# Mutating a minibinder against 8-oxo-dGTP diphosphatase

Our target is 8-oxo-dGTP diphosphatase from Flammeovirgaceae: MYLWEIYPNRNKMDSQTNAIKEKFGNRLRVRVCGLCIDDNQLLLIKHSSLGDKGFLWVPPGGGVDYGEDLKSALKREFLEETGLTVEVERFLFAHEYLEKPLHAVEFFFRVNILGGELEQGIDPELEENEQIIKEIRFVPFEELKEFPSGTVHQAISKCESLSDLEQLDGIYHYIK

We start from this minibinder: MKSLETLFEILETSRDSAERRRALAEIRKIIKANGASPEVRDLFRLATVDEFGQPPPNFGAALQ

In silico complex, binder last:
Amino acid sequence: MYLWEIYPNRNKMDSQTNAIKEKFGNRLRVRVCGLCIDDNQLLLIKHSSLGDKGFLWVPPGGGVDYGEDLKSALKREFLEETGLTVEVERFLFAHEYLEKPLHAVEFFFRVNILGGELEQGIDPELEENEQIIKEIRFVPFEELKEFPSGTVHQAISKCESLSDLEQLDGIYHYIK
Amino acid sequence: MKSLETLFEILETSRDSAERRRALAEIRKIIKANGASPEVRDLFRLATVDEFGQPPPNFGAALQ
């Protein structure tokens, strides 16, 4: 056991934490999300990034890389996460997360499946209790209303129907 | 074994979502085993927002 582990407020620990923060924080990020709707069901991914006690249901999507357009980023993330090849039908709305030092803007698109088979998202290099993606499935919208509060992306959970979700057309904000 | 600094670099720079998810899992493992400062926990929360669009509920309790 190193001496600095006994005294956590040492300058060296603060310096390492600041180095990580400078490399990762304080940037505007762009994400894309795909709303894949079939038979009044929405394709969602259950992320358990915080272990068994923390999870979130979100649409497939992810960060847009420098030099990559929004449509290409969405197709790439959708294929990587779900095994599905999609076409991007149309833009719907934007959703903003702003809580310093993080600022993210998500663009939401309606997508249609072109091919592929839905994968379960299991990573063979991770043990079961280490999996980040726990479940990928089409979820009936009425079932979503019964999910615990805060476990579904706010753009979705604030809607009373898939029709409401498809009719969003503004810039919305994450509410703490 | 990769350092927290290297793992966060992977999250920032990798174009491979599976690699980023493995880095998240490894950071989580390190935090659970060794504990972490409030700032490191906040950086991990930011990494989950970056990957998923918003943090899960009860973020602090989920790391127990």

Every structure and every change in binding here is a computed prediction, with nothing measured at the bench.

## R to Q at position 21

Let's begin in the binder's second helix, where R21 forms a salt bridge with target E81 and lies against target I132 and I133. With this mutation, the predicted complex holds about as well as before, so the starting design remains our baseline. Glutamine gives up the bridge but keeps both isoleucines, suggesting that the charge is dispensable.

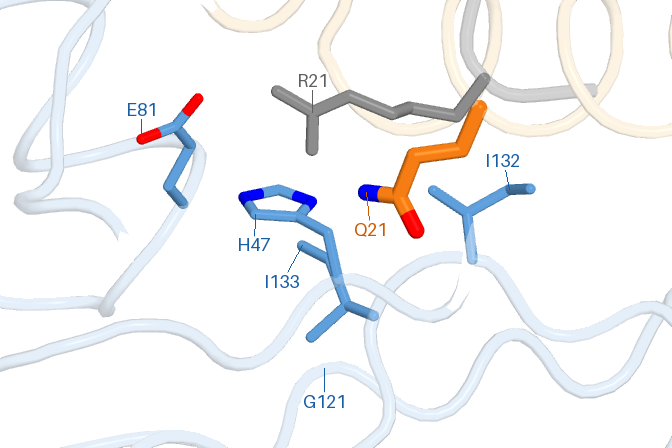
R to Q at position 21 near target E81, I132 and I133, with the old side chain gray, the new one orange and target residues blue. These views use one predicted model apiece and draw its polar contacts as dashes; the text counts only contacts that most of the models share.

## L to F at position 4, E to Y at 5, G to Q at 53

Binder E5 rests on target I20, which L4 only grazes, while G53 brushes target R31, Y97 and E106. Introduced together, these mutations are a setback for predicted binding. The mutant has no reliable pose, so contacts cannot tell us why.

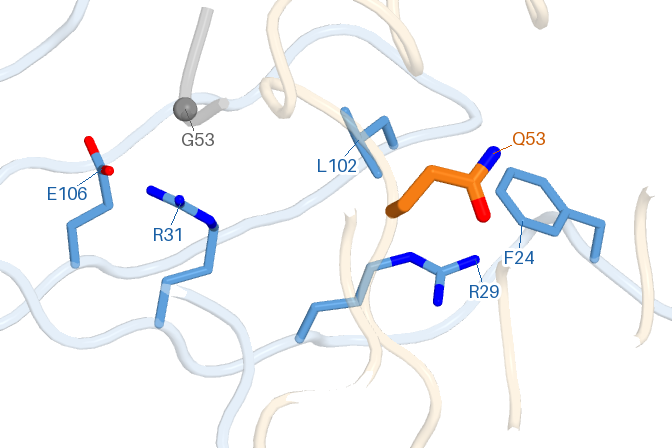
G to Q at position 53, overlaid on the baseline pose near target R31 and E106.

## V to T at position 40, L to D at 43, F to I at 44

In the binder's third helix, V40 skims target T17, L43 meets target I20 and K21, and F44 meets target L50. With these mutations in place, the binder is predicted to fall far below the baseline. It cannot be placed with confidence. A carboxylate beside target I20 could be costly, but we cannot separate the three changes.

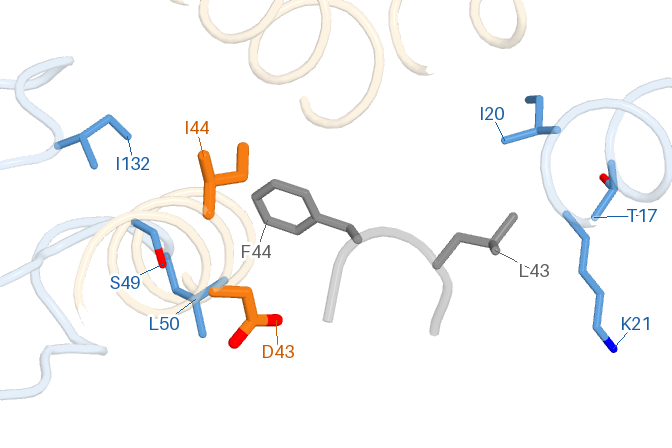
L to D at position 43 and F to I at 44, overlaid on the baseline pose near target I20, K21 and L50.

## F to M at position 8, R to Y at 21, A to Q at 47

Binder F8 and A47 share target F24, F8 also covers target I20, and R21 reaches target E81, I132 and I133. Modelled engagement of the target by this mutant wanes sharply. No dependable pose emerges, so crowding by tyrosine or glutamine is only a guess.

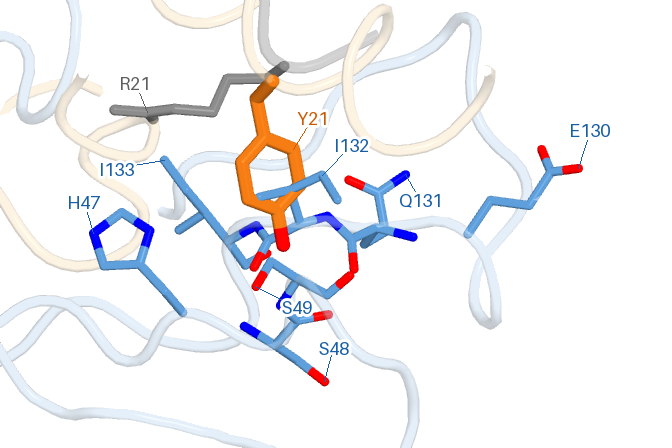
R to Y at position 21, overlaid on the baseline pose near target I132 and I133.

## K to E at position 29

Now we reverse a charge on binder K29, which pairs with target E130. Owing to this mutation, the predicted complex weakens. The new pose is uncertain, but trading a salt bridge for two repelling acids is a likely explanation.

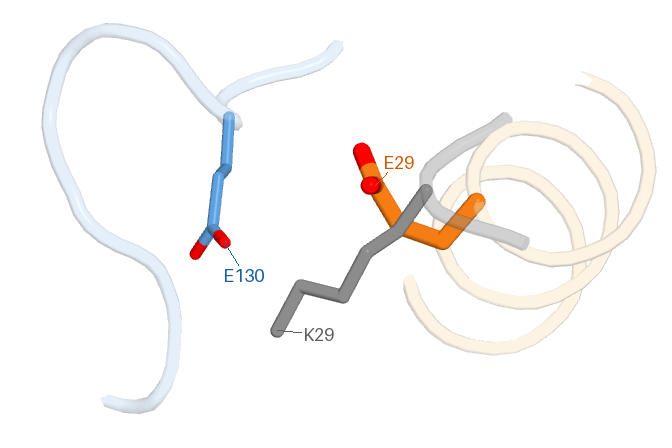
K to E at position 29, with target E130.

## D to I at position 50

Binder D50 leans on target R29, forms a salt bridge with it, and makes a backbone hydrogen bond to target R31. Introduced here, isoleucine is an improvement for predicted binding, and this mutant becomes the baseline.

Binder I50 loses both polar interactions yet stays against target R29, and binder E12 now packs against that arginine too. Arginine has a hydrocarbon stem beneath its charged tip, so a nonpolar neighbor may suit it while avoiding the cost of stripping water from aspartate.

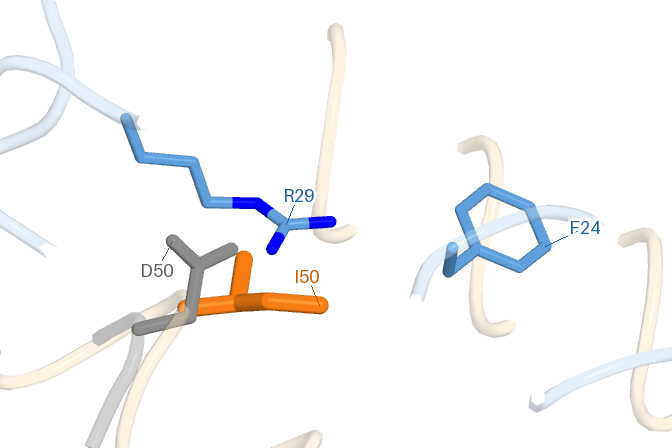
D to I at position 50, with target F24 and R29.

## D to M at position 42

Binder D42 holds a salt bridge with target K21. With methionine in place, the binder is expected to match the baseline, and we keep aspartate. M42 turns to target P101 and L102, perhaps repaying the lost bridge with nonpolar contact.

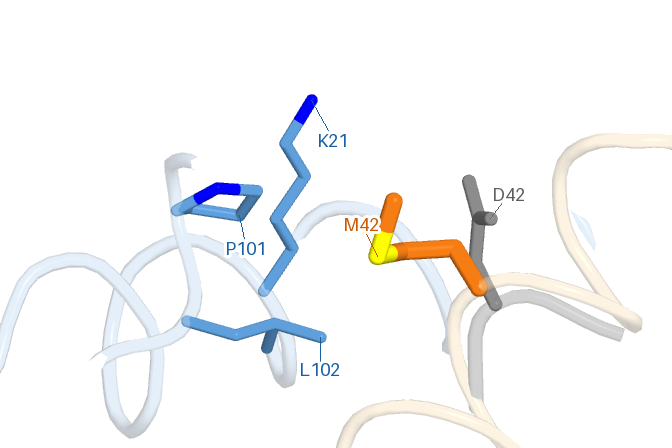
D to M at position 42, with target K21, P101 and L102.

## M to L at position 1, K to M at 32, F to D at 52

Binder M1 has no lasting partner, and K32 touches target L50 and bonds to its backbone. Binder F52 rests on target H47, with a backbone hydrogen bond to target R31. Predicted engagement by this mutant drops steeply.

Binder D52 keeps those contacts and even adds a salt bridge to target R31, while M32 loses its hydrogen bond and L1 stays free. The bridge may be poor compensation for an aromatic ring, though position 32 could also contribute.

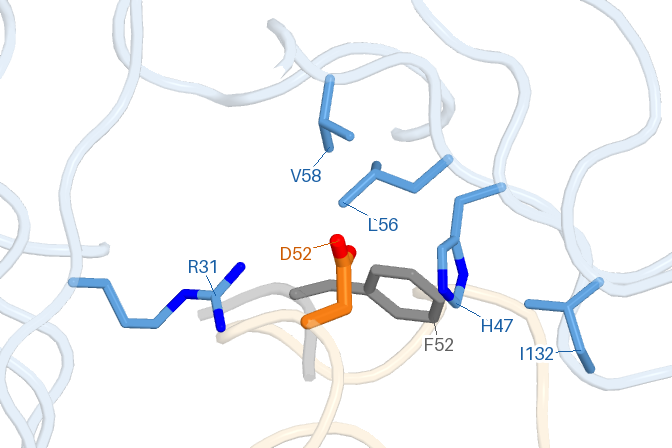
F to D at position 52, with target R31, H47, L56 and V58.

## R to V at position 20, N to I at 34, F to Y at 59

Binder R20 bridges to target E77 and E81, despite target R76 nearby. Binder N34 touches target M13, and F59 touches target L50. Owing to these mutations, the modelled complex weakens greatly.

The pose shifts, and of the three new residues only I34 keeps its partner. I suspect the lost salt bridges, although this mutant doesn't isolate them.

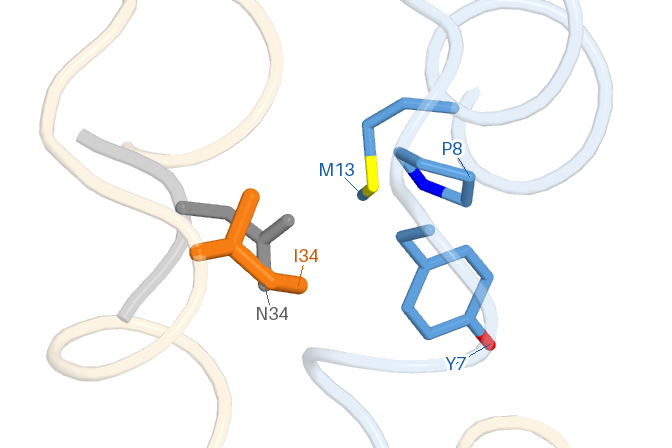
N to I at position 34, with target Y7, P8 and M13.

## R to T at position 28, I to H at 50, P to L at 55

Binder R28 lies on target L50 and hydrogen-bonds to target S48 and the backbones of S49, E130 and Q131. Binder I50 meets target R29, and P55 meets target Y97. Introduced into this binder, the trio sets predicted binding back.

Threonine retains only target S49 and L50, histidine stays on target R29, and leucine scarcely reaches target Y97. Looser packing or added polarity at position 50 could each play a part.

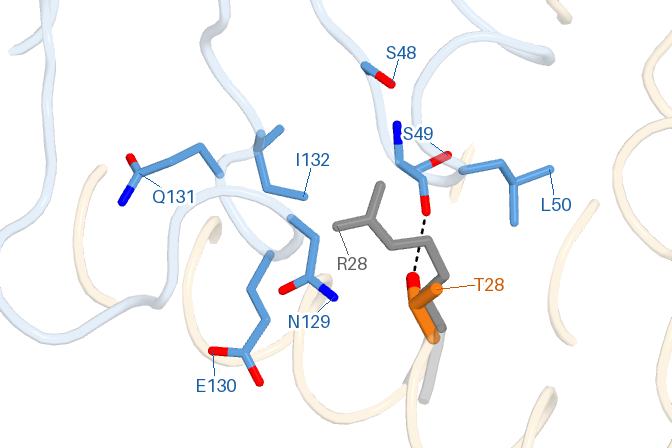
R to T at position 28, with target S48, S49, L50 and E130.

## P to A at position 57

In the binder's tail, P57 sits against target G150 and T151. With alanine in place, the binder is predicted to stay level with the baseline, so proline remains. Alanine loses target T151 but gains a backbone-to-backbone hydrogen bond with G150, plausibly an even trade.

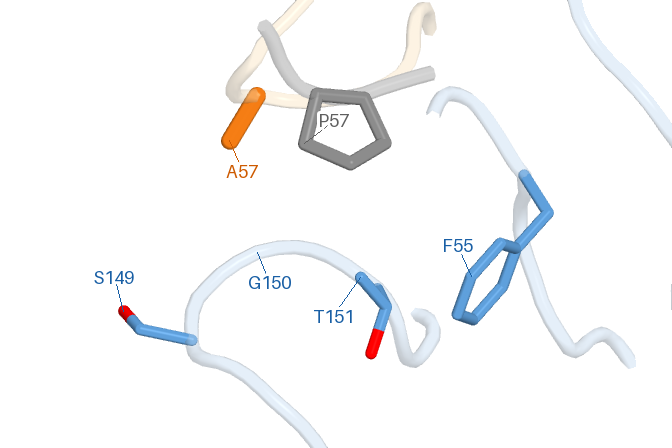
P to A at position 57, with target G150 and T151.

## R to K at position 21, E to W at 51, Q to L at 54

Binder R21 lies on target I132 and I133, and E51 bonds through its backbone to target R31, near the like-charged target E81. Binder Q54 touches target L56, Y97, H153 and Y174 and bonds to target Q154's backbone. Computed engagement by this mutant persists essentially unchanged, and the baseline stands.

Lysine keeps both isoleucines, tryptophan adds target H47 and I132, and leucine retains only target H153 and Y174. Gains and losses may cancel.

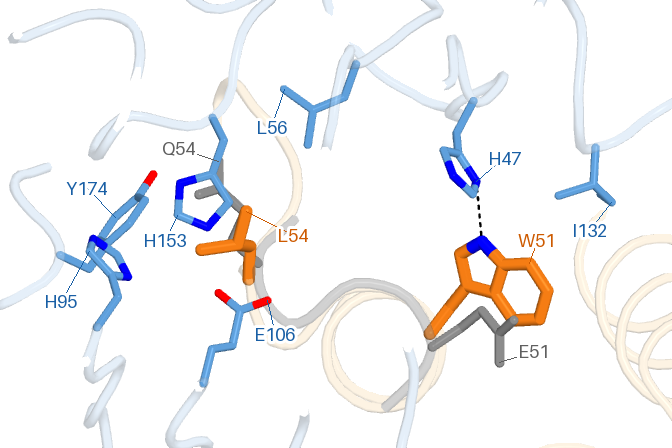
Q to L at position 54 and E to W at 51, with target H47, I132, H153 and Y174.

## V to L at position 40, L to M at 46, F to Y at 59

Binder V40 currently has no steady partner, L46 meets target F24 and L102, and F59 meets target L50. Owing to these mutations, the predicted complex strengthens, and we carry all three forward.

Leucine reaches target M13, and methionine adds target K21 to its position's existing partners, while tyrosine leaves the interface. The longer nonpolar side chains probably help, though neither is tested alone.

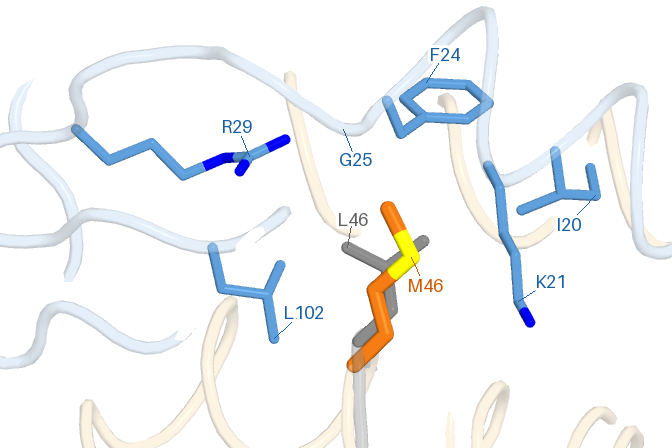
L to M at position 46, with target K21, F24 and L102.

## I to D at position 50, E to F at 51, P to A at 57

Recall that binder I50 touches target R29, E51's backbone bonds to target R31, and P57 covers target G150 and T151. Introduced together, these mutations are a major setback for predicted binding.

Aspartate restores its salt bridge, phenylalanine keeps only the backbone bond, and alanine keeps only packing against target G150. Given the earlier single mutants, aspartate is a likely contributor, but phenylalanine may share the blame.

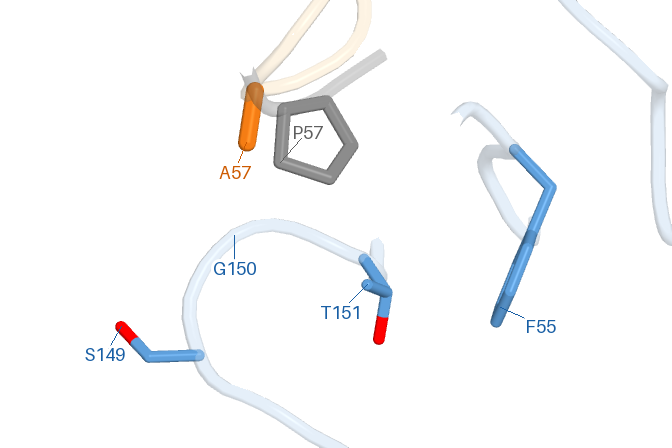
P to A at position 57, with target F55, G150 and T151.

## F to M at position 8, I to V at 31, D to S at 42

Binder F8 covers target I20 and F24, while I31 grazes target L50 and D42 grazes target K21. With these mutations in place, the binder roughly matches the baseline in predicted binding, and none is kept.

Methionine holds both partners, valine settles on target L50, and serine hydrogen-bonds to target K21. Position 8 apparently needs no ring, which points to position 21 or 47 in the earlier M8 mutant.

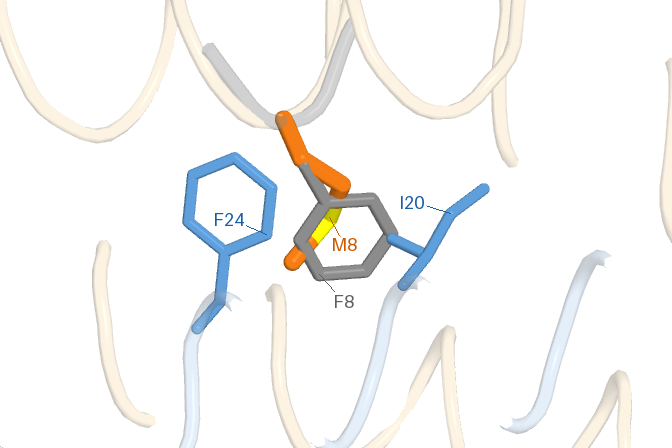
F to M at position 8, with target I20 and F24.

## E to M at position 12, R to I at 28, A to D at 62

Binder E12 touches target F24 and forms salt bridges with target R27 and R29. Binder R28 has its hydrogen-bond network beside target L50, and A62 has no regular contact. Predicted engagement by this mutant intensifies, making it our baseline.

Methionine lies across the same three target residues and adds a backbone hydrogen bond to R29. Isoleucine keeps only target L50, and aspartate bonds to the backbone of target D52 and K53. Binder I50 also swaps its packing on target R29 for a backbone bond. Nonpolar contact and a fastened tail may outweigh the lost polar interactions, but the credit belongs to the set.

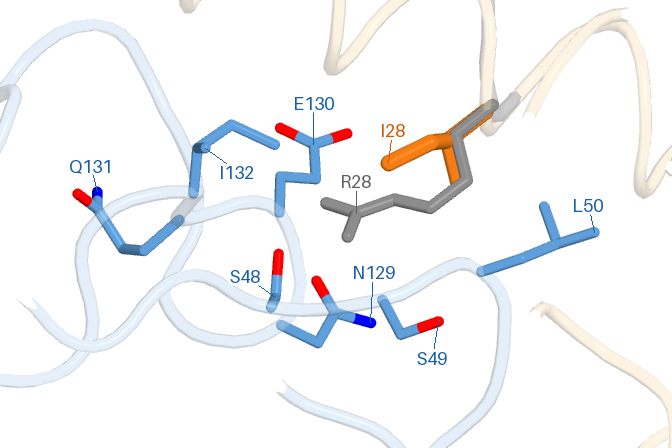
R to I at position 28, with target S48, S49, L50 and E130.

## L to R at position 11, S to N at 17, R to Q at 41

Binder L11 bonds through its backbone to target R29, S17 hydrogen-bonds to target E80, and R41 touches target L50. Owing to these mutations, the computed complex becomes much weaker.

Asparagine bonds to target E77 and E80, but positions 11 and 41 lose contact, and binder M12 loses its backbone bond too. A new arginine near target R29 may unsettle that stretch, though its effect isn't isolated.

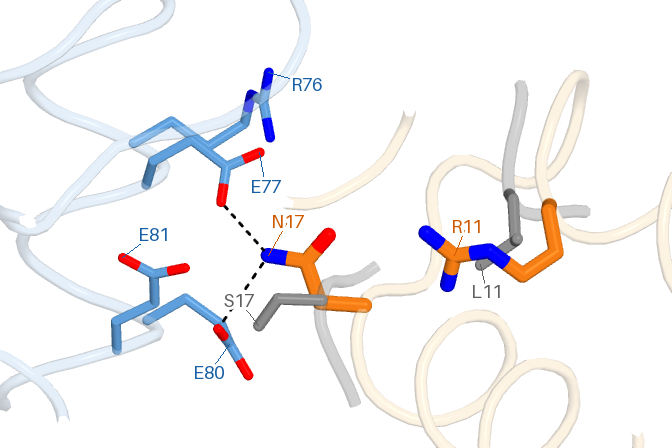
S to N at position 17 and L to R at 11, with target R76, E77, E80 and E81.

## R to N at position 15

Binder R15 pairs with target E68 and makes a backbone hydrogen bond to the like-charged target R76. Introduced here, asparagine is neutral for predicted binding, so arginine stays. N15 loses the salt bridge but removes the repulsion and adds a hydrogen bond to target R76, which may balance out.

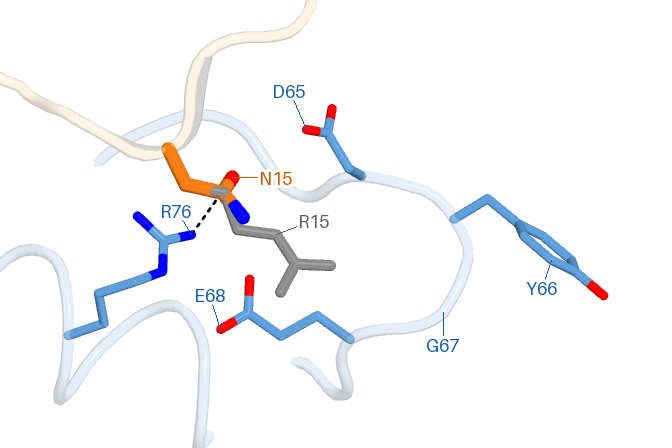
R to N at position 15, with target E68 and R76.

## The mutations together

Our best design carries E to M at position 12, R to I at 28, V to L at 40, L to M at 46, D to I at 50, F to Y at 59 and A to D at 62. Its interface is modelled with confidence, and its predicted binding is far better than the start's.

Here is its sequence: MKSLETLFEILMTSRDSAERRRALAEIIKIIKANGASPELRDLFRMATVIEFGQPPPNYGADLQ

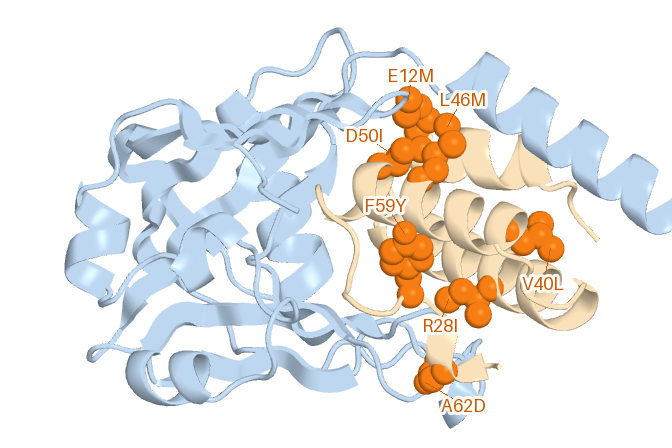
The final complex, with the target pale blue, the binder pale orange and side chains that differ from the start as orange spheres.

So what does this target want? The predictions favor nonpolar side chains at binder positions 8, 40, 43 and 46, along target M13, I20 and F24. They also favor isoleucine over aspartate at position 50, beside target R29. Methionine at 12, isoleucine at 28 and aspartate at 62 are favored as a group.

Positive charge appears useful at binder position 29, facing target E130, and probably at 20, facing target E77. Binder positions 11, 12 and 50 to 52 supply backbone hydrogen bonds to target R29 and R31, with an aromatic ring at 52 against target H47, L56 and V58. Binder positions 15, 21, 42 and 57 each tolerate the single mutation tried.

The predictions argue against acids at binder positions 29 and 50 and, less certainly because other mutations came along, against acids at 43 and 52 or arginine at 11. On this surface, an extra salt bridge is no guarantee of better predicted binding.